# Changes to an antibody Fv against a Crossiella acyl-CoA thioester hydrolase

Our target was acyl-CoA thioester hydrolase from Crossiella: MPVYITQVRPRWADMDVFHHVNHAAVVTLLEEARAGLLFVQAARLGFAELSNGLVLSRLEVDYKGQLRYTGGEVYAEVSIENLRHASFVVRHTLHTGANAEDPVAVTARTTLVPFDVSAQRPRRLSGAEREFLAGYQVGESVG

Our starting Fv, numbered sequentially along each chain, with the prefixes H: (heavy) and L: (light) distinguishing its residues from the target's, was: VH: QITLKESGPTLVKPTQTLTLTCTVSGFSLTSYGVHWIRQPPGKALEWLGVIYMFGNTRYNAAFMSRLTITKDNSKNQVVLTMNNMDPVDTATYYCARLGADGVGFLYWGQGTLVTVSS VL: DIQMTQSPSSLSASVGDRVTITCKASQDIEDELAWYQQKPGKAPKLLIYDASSRFTGVPDRFSGSGYGTDFTFTISSLQPEDIATYFCQQLDPRQLTFGQGTKLEIK

Predicted structure:
């Protein structure tokens, strides 16, 4: 399974007057979801540049259902699409509750570009970085 | 020193299941993926699949219905299982690892020839 | 699926000749291409990565070039020990596809 599973926790302060998580706060939850993969797991393997040097070039969010504050966590899936040597897309799915069986509330795609912080310009992913990300890439293989 | 070595049967009958083991040394299976690649006699290399450092797998679509790759990190072993073998599957089977700096397949096992015949 | 078309399928040349092998990708792979040398009974050996970068210890007579879909591998002055089959490979992480190979022989 090429999917990173995690949980994200809405905060009481994220709620609007309609008892839903504010749509701008949803973007923060999406960032929390992908941070588990790109920063925490990547750092364990020594890919510190990946965690310190990613530039967001595009964010697309589809609000398919409502997220509510319940005091609990929300089930999230993170995967990789369109992995190239100098860019990749992170696919996110947030569900309405803590279980995989709960309906999908949000889907999102973030286009990320690896960045050389010291040179202040885009860089290529190393082979090891690409192999790490490929472990979570949704397949487009044709038999 | 990084090494990979394939082991398993060299002769399999049609319809039987092939199981090959790749034993690795000099690196951790929690840090690198291991790929399986085969080469029919006199023909091109065919990428079969990979098991990544976190246990996720990816398979060549042509083989995915009958191919499974598993591993045991503590034993430094990666296992290829391929069901319903056919004479066209006769090939030398390799396990291989990519280089750390984005180079291609830098480390290969010696390969093992598997013949499928009755 | 990205197909790699390699040509020629076989080639005979004399010691000292310049040898050129081409590889064409069915879609843009930028510079994500490797070249390998394989001698009979042995596993492939990496020569060139990222289309044009020579791996450590590979003699200067081996070189690669190209970007996008069209790639070239060159041996500037053929040596007797260069008798082998040569393969290109694209490195798309979703699928790793090899060229058909070029068998190189000495006249």
């Amino acid at each position: 399974m090429p999917v990173y599973i995690t949980q994200v926790r809405p905060r009481w302060a994220d709620m609007d007057v309609f008892h839903h998580v504010n749509h701008a706060a949803v973007v923060t939850l999406l960032e929390e979801a992908r941070a588990g993969l790109l920063f925490v797991q990547a750092a364990r393997l020594g890919f510190a540049e990946l965690s310190n040097g990613l530039v967001l070039s595009r964010l697309e969010v589809d609000y398919k259902g409502q997220l509510r504050y319940t005091g609990g966590e929300v089930y999230a899936e993170v995967s990789i699409e369109n992995l190239r040597h100098a860019s990749f897309v992170v696919r996110h799915t947030l569900h309405t509750g803590a279980n995989a069986e709960d309906p999908v509330a949000v889907t999102a795609r973030t286009t990320l570009v690896p960045f050389d912080v010291s040179a202040q310009r885009p860089r290529r992913l190393s082979g090891a970085e690409r192999e790490f990300l490929a472990g979570y890439q949704v397949g487009e293989s044709v038999g | 020193q990084i090494t990979l070595k394939e082991s398993g049967p060299t002769l399999v009958k049609p319809t039987q299941t092939l199981t090959l083991t790749c034993t690795v040394s000099g690196f951790s299976l929690t840090s690198y993926g291991v790929h399986w690649i085969r080469q029919p006699p006199g023909k091109a290399l065919e990428w079969l699949g990979v098991i990544y450092m976190f246990g996720n797998t990816r398979y060549n679509a042509a083989f995915m219905s009958r191919l499974t790759i598993t591993k045991d990190n503590s034993k430094n072993q990666v296992v290829l299982t391929m069901n319903n073998m056919d004479p066209v599957d006769t090939a030398t089977y390799y396990c291989a690892r990519l280089g750390a700096d984005g180079v291609g397949f830098l480390y290969w096992g010696q390969g093992t020839l598997v013949t499928v015949s009755s | 699926d990205i197909q790699m078309t390699q040509s020629p399928s076989s080639l005979s040349a004399s010691v000292g000749d310049r040898v050129t092998i081409t590889c064409k990708a069915s879609q843009d792979i930028e510079d994500e291409l490797a070249w390998y040398q394989q001698k009979p009974g042995k596993a492939p050996k990496l020569l060139i990565y990222d289309a044009s970068s020579r791996f450590t210890g590979v003699p200067d007579r081996f070189s690669g070039s190209g970007y996008g879909t069209d790639f070239t591998f060159t041996i500037s002055s053929l040596q007797p020990e260069d008798i082998a089959t040569y393969f290109c490979q694209q490195l798309d992480p979703r699928q790793l596809t090899f060229g058909q190979g070029t068998k190189l022989e000495i006249k």

Every structure and every effect on binding came from a prediction model, and none was measured.

## Glutamate in place of H:Phe54

Glutamate in place of H:Phe54 was predicted to enhance affinity greatly, and this variant became the current lead. Both side chains lay against Leu45, Phe132 and Tyr136, so those contacts alone did not explain the gain. Perhaps a slimmer, flexible side chain fitted better than a rigid ring.

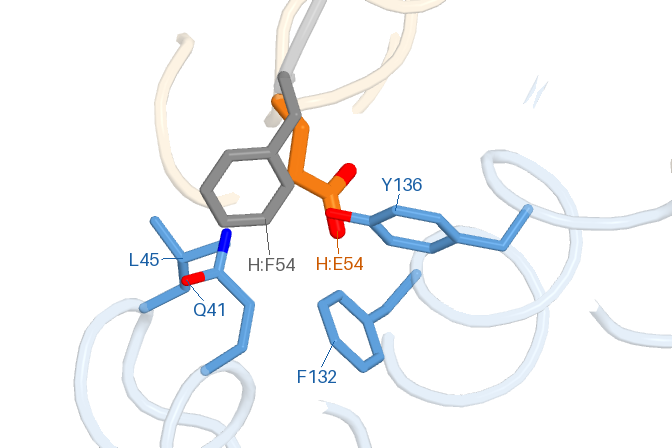
Glutamate (orange) in place of H:Phe54 (gray), with target Gln41, Leu45, Phe132 and Tyr136 in blue. The close-ups each come from a single predicted structure, whose polar contacts are dashed; some don't hold up in repeat predictions, and the text doesn't count them.

## Lysine in place of H:Met53, histidine in place of L:Gln95

Next came lysine in place of H:Met53 and histidine in place of L:Gln95. The computed verdict was a large loss. The methionine had rested on Phe47, Glu131 and Phe132, while the glutamine had only grazed Glu140. Afterward, the binder could not be placed reliably. A charge between two phenylalanines was a plausible culprit, but we could not separate the changes.

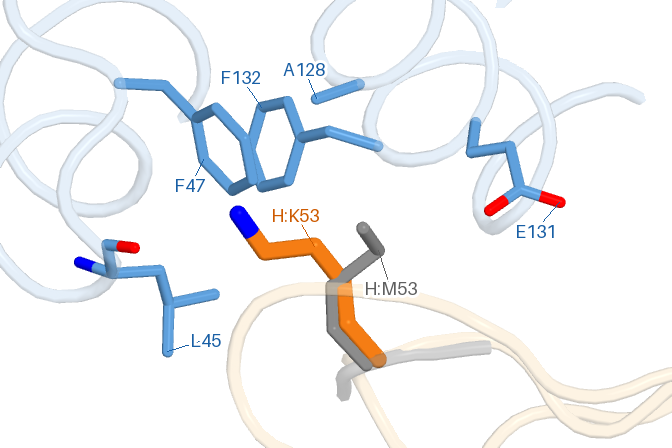
Lysine in place of H:Met53, laid onto the earlier pose, with target Phe47, Glu131 and Phe132.

## Glutamine in place of H:Asn56

In the modelled complex, the variant with glutamine in place of H:Asn56 bound far more favorably than the current lead, and replaced it. The longer amide kept its packing and hydrogen bond at the Gly135 backbone and also reached Pro2. Elsewhere, H:Tyr32 and H:Met53 settled onto Ala128 and the H:Asp101 backbone bonded to Arg124, although L:Asp31 lost its salt bridge to that arginine. The benefit may therefore have been spread across several loops.

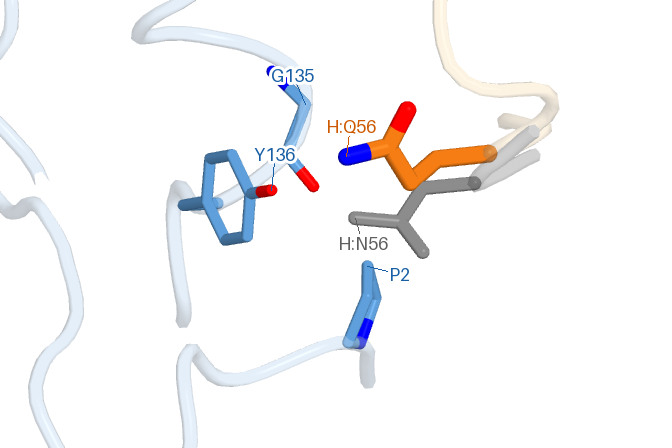
Glutamine in place of H:Asn56, with target Pro2, Gly135 and Tyr136.

## Arginine in place of H:Leu98

Arginine in place of H:Leu98 seemed to hurt predicted binding badly. You might have expected a salt bridge, since the leucine touched Glu131. But the arginine merely lay against that glutamate and brought its charge close to Arg130, which lost its hydrogen bond to the L:Leu91 backbone. Repulsion was the likely cost.

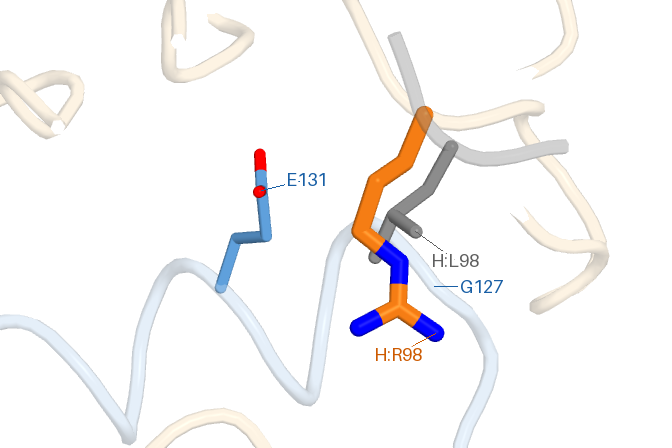
Arginine in place of H:Leu98, with target Gly127 and Glu131.

## Leucine in place of H:Asp101

The binder then received leucine in place of H:Asp101, and the predicted outcome was a steep decline. The backbones of H:Asp101 and H:Gly102 had both hydrogen-bonded to Arg124. Both bonds vanished, and the leucine only brushed Leu125 and Gly127. Because these were backbone bonds, the aspartate may have acted indirectly, through the loop's shape or charge.

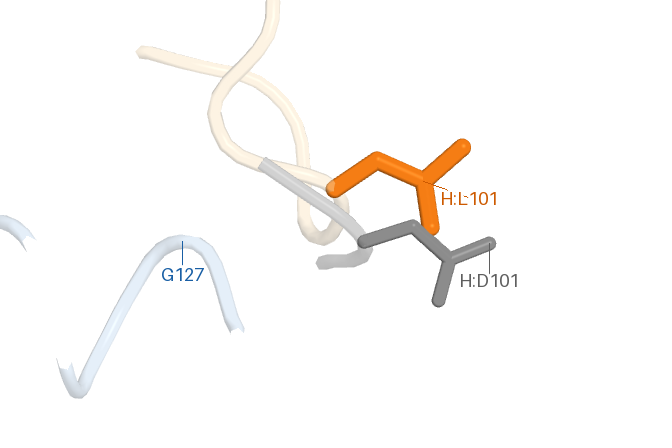
Leucine in place of H:Asp101, with target Gly127.

## Serine in place of H:Gly33, arginine in place of H:Tyr52

Serine in place of H:Gly33 with arginine in place of H:Tyr52 was predicted to reduce affinity sharply. The serine hydrogen-bonded to Glu131, as the glycine backbone had, and the arginine added a salt bridge there. Yet of the tyrosine's packing on Glu131, Ala134 and Gly135, only that on Ala134 survived, and neighboring residues lost contacts with Ala128 and Phe132. The new charge pair apparently could not repay the lost fit, though either change could have been responsible.

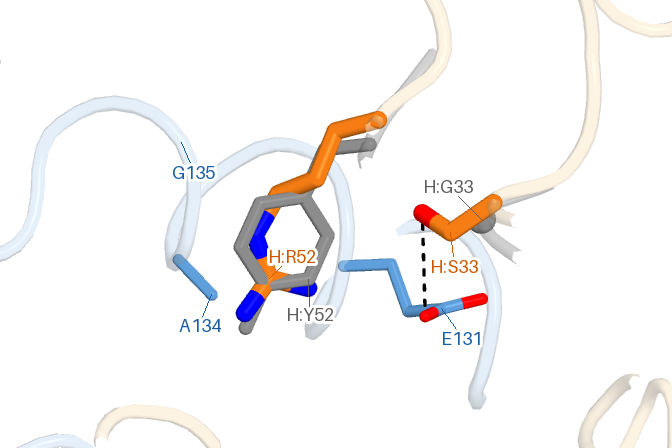
Arginine in place of H:Tyr52 and serine in place of H:Gly33, with target Glu131, Ala134 and Gly135.

## Leucine in place of H:Met53, tyrosine in place of H:Arg58

For leucine in place of H:Met53 and tyrosine in place of H:Arg58, the computed verdict was a loss. The binder adopted a different pose. Position H:53 left the Phe47 and Phe132 patch for Leu56, Ser57 and Leu59, while H:58 left Gln137 for Arg121 and Pro122. With so much rearranged, we could blame neither change alone.

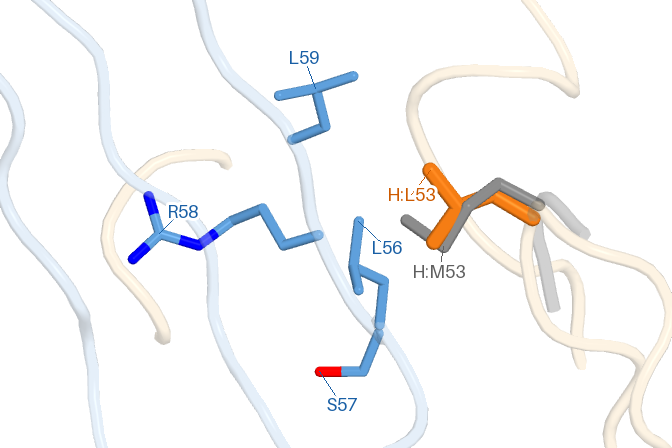
Leucine in place of H:Met53, with the old binder laid onto the variant's pose beside target Leu56, Ser57 and Leu59.

## Leucine in place of H:Glu54

In the modelled complex, leucine in place of H:Glu54 left binding about as favorable as in the current lead, which kept its glutamate. By now that glutamate hydrogen-bonded to Gln41 and Tyr136. Leucine gave up both bonds and the Phe132 contact, retaining its packing on Leu45 and Tyr136. This suggested that glutamate's advantage over phenylalanine owed more to size or shape than to polarity.

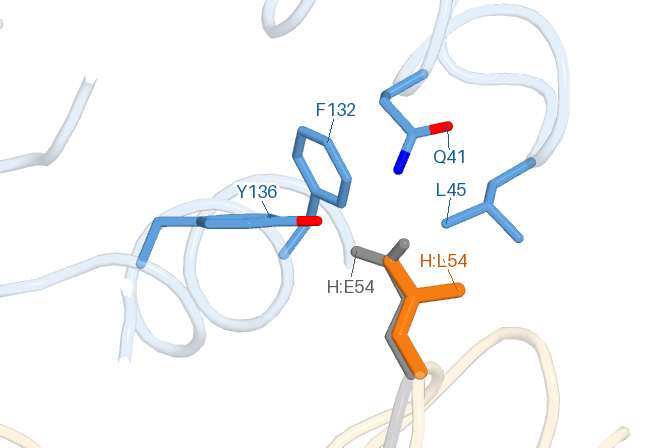
Leucine in place of H:Glu54, with target Gln41, Leu45, Phe132 and Tyr136.

## Glutamate in place of H:Arg58

Glutamate in place of H:Arg58 appeared to weaken predicted binding greatly. The arginine had lain along Gln137 and hydrogen-bonded to its backbone, whereas glutamate found no lasting partner. Glutamate is shorter and cannot donate a hydrogen bond to a carbonyl, which probably accounted for the loss.

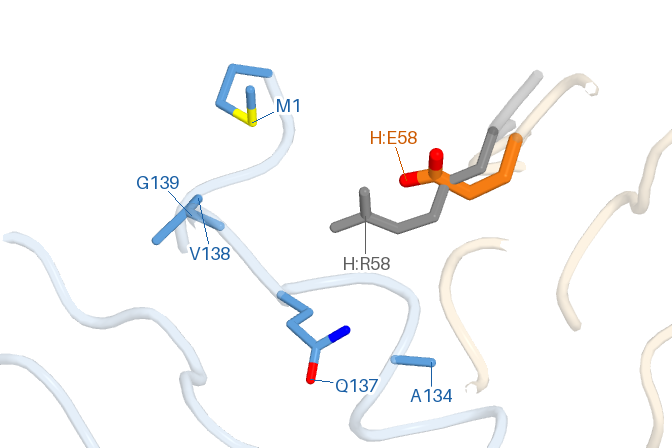
Glutamate in place of H:Arg58, with target Gln137, Val138 and Gly139.

## Tyrosine in place of H:Val103, aspartate in place of L:Leu91

Two changes were made together: tyrosine in place of H:Val103 and aspartate in place of L:Leu91. The predicted outcome was an improvement, and both entered the current lead. The valine had hardly touched Arg124, and the tyrosine held no steady contact. Where the leucine had offered Arg130 a backbone hydrogen bond, the aspartate formed a salt bridge and also bonded to His85.

Salt bridges appeared from L:Asp31 to Arg124 and from L:Glu32 to Arg84, while the H:Asp101 and H:Gly102 backbones released Arg124. Charge matching looked like the explanation, although the aspartate was never tested alone.

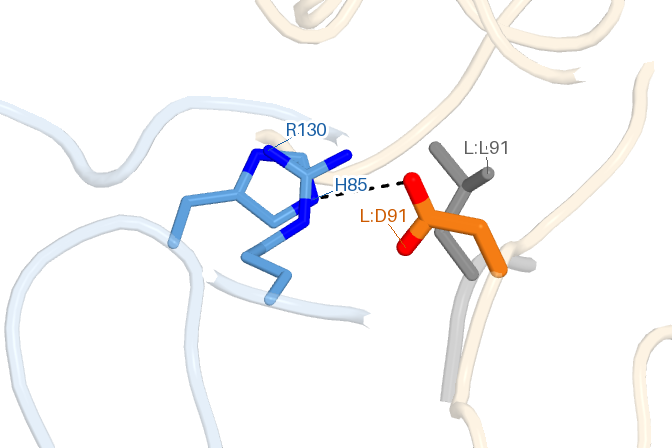
Aspartate in place of L:Leu91, with target His85 and Arg130.

## Tryptophan in place of L:Glu30, leucine in place of L:Gln95

Tryptophan in place of L:Glu30 with leucine in place of L:Gln95 was predicted to be roughly affinity-neutral, and neither was kept. The tryptophan still leaned on Arg84 but gave up the salt bridge. The leucine lost the glutamine's contact with Val142 and only skimmed Ser141. New contacts from H:Tyr103 to His85 and from L:Pro93 to Arg130 may have compensated.

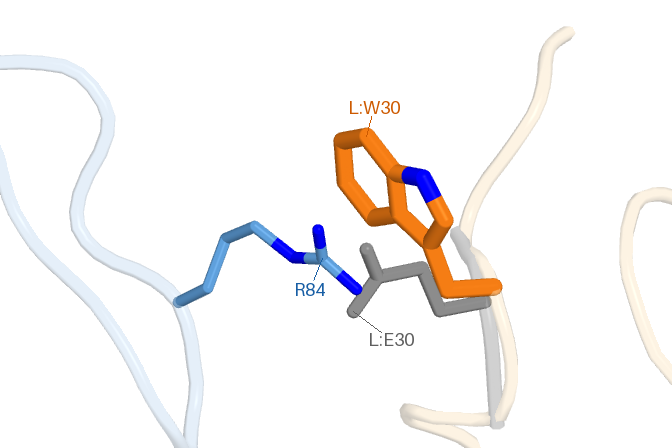
Tryptophan in place of L:Glu30, with target Arg84.

## Isoleucine in place of H:Leu98

For isoleucine in place of H:Leu98, the computed verdict was about neutral, so leucine stayed. Isoleucine preserved the Glu131 contact and added Gly127, while L:Arg94 reached Glu140 and Ser141. The extra contacts brought no clear benefit, and the position seemed content with either uncharged, aliphatic side chain.

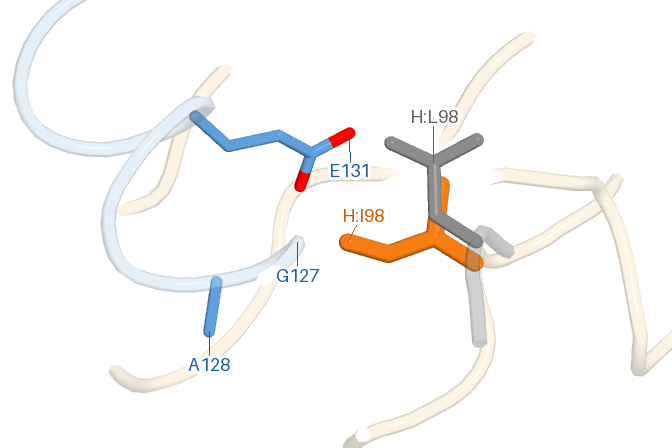
Isoleucine in place of H:Leu98, with target Gly127, Ala128 and Glu131.

## Tyrosine in place of H:Met53

The variant with tyrosine in place of H:Met53 was modelled to bind far less favorably than the current lead. The ring kept Phe132 and reached Leu45, but abandoned Phe47, Ala128 and Glu131. Next door, H:Glu54 lost its hold on Tyr136. Flexible methionine probably followed this surface in a way that a bulky ring could not.

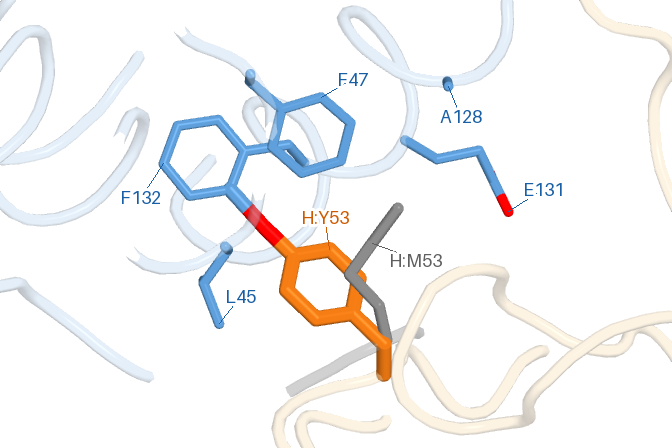
Tyrosine in place of H:Met53, with target Leu45, Phe47, Ala128, Glu131 and Phe132.

## Tryptophan in place of H:Glu54, asparagine in place of L:Asp50

Tryptophan in place of H:Glu54 with asparagine in place of L:Asp50 seemed very damaging to predicted binding. The tryptophan added packing on Gly135 but lacked the bonds to Gln41 and Tyr136, and H:Gln56 lost its bond to Gly135. The asparagine still bonded to His85 but surrendered the Arg124 salt bridge. Crowding, lost charge or both could have been at fault.

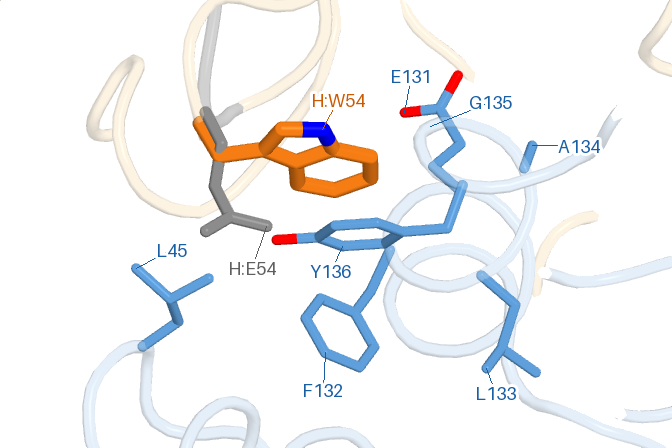
Tryptophan in place of H:Glu54, with target Leu45, Phe132, Gly135 and Tyr136.

## Serine in place of H:Gly102

With serine in place of H:Gly102, the predicted outcome was essentially no change, and glycine stayed. The glycine had only grazed Gly127 and Arg130, and the serine made no persistent contact, although H:Tyr103 picked up His85 and Gly127. This peripheral position apparently had room for a small side chain.

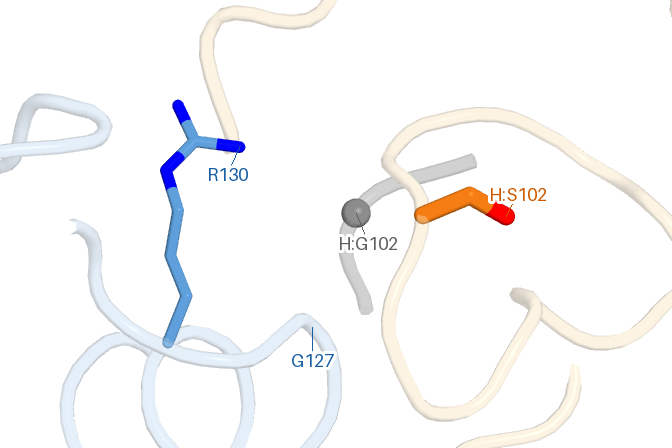
Serine in place of H:Gly102, with target Gly127 and Arg130.

## The overall best and what the predictions favored

The best design carried H:Glu54, H:Gln56, H:Tyr103 and L:Asp91. It was predicted to bind far better than the start, with a confidently modelled interface.

Its sequence was: VH: QITLKESGPTLVKPTQTLTLTCTVSGFSLTSYGVHWIRQPPGKALEWLGVIYMEGQTRYNAAFMSRLTITKDNSKNQVVLTMNNMDPVDTATYYCARLGADGYGFLYWGQGTLVTVSS VL: DIQMTQSPSSLSASVGDRVTITCKASQDIEDELAWYQQKPGKAPKLLIYDASSRFTGVPDRFSGSGYGTDFTFTISSLQPEDIATYFCQQDDPRQLTFGQGTKLEIK

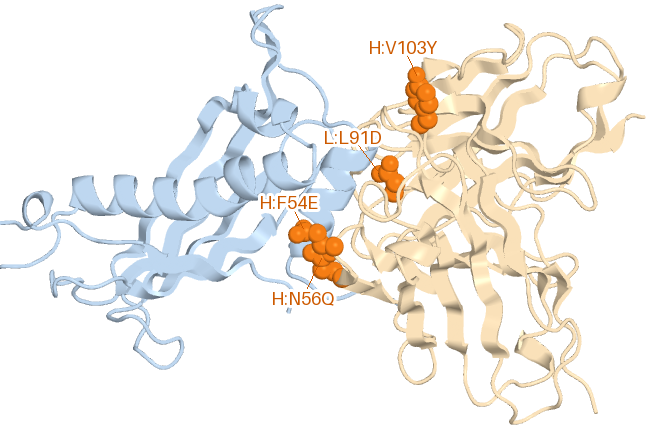
The final complex, with the target pale blue, the binder pale orange and the side chains that differ from the start as orange spheres.

So what did this target want? Along its helix from Gly127 to Tyr136, the predictions favored a close fit from the heavy chain: flexible methionine at H:53, medium-sized glutamate or leucine at H:54, glutamine at H:56, and leucine or isoleucine at H:98. They also favored arginine at H:58, reaching the backbone beyond the helix, and aspartate at H:101. H:Gly33, H:His35 and H:Tyr52 surrounded Glu131, though none was tested alone.

Opposite Arg84, His85, Arg124 and Arg130, the predictions favored an acidic light-chain surface at L:31, L:32, L:50 and L:91, on the evidence of contacts and paired changes. They disfavored aromatic rings at H:53 and H:54, positive charge at H:98, negative charge at H:58 and leucine at H:101. Added contacts were no guarantee of better predicted binding, especially when neighboring residues lost theirs.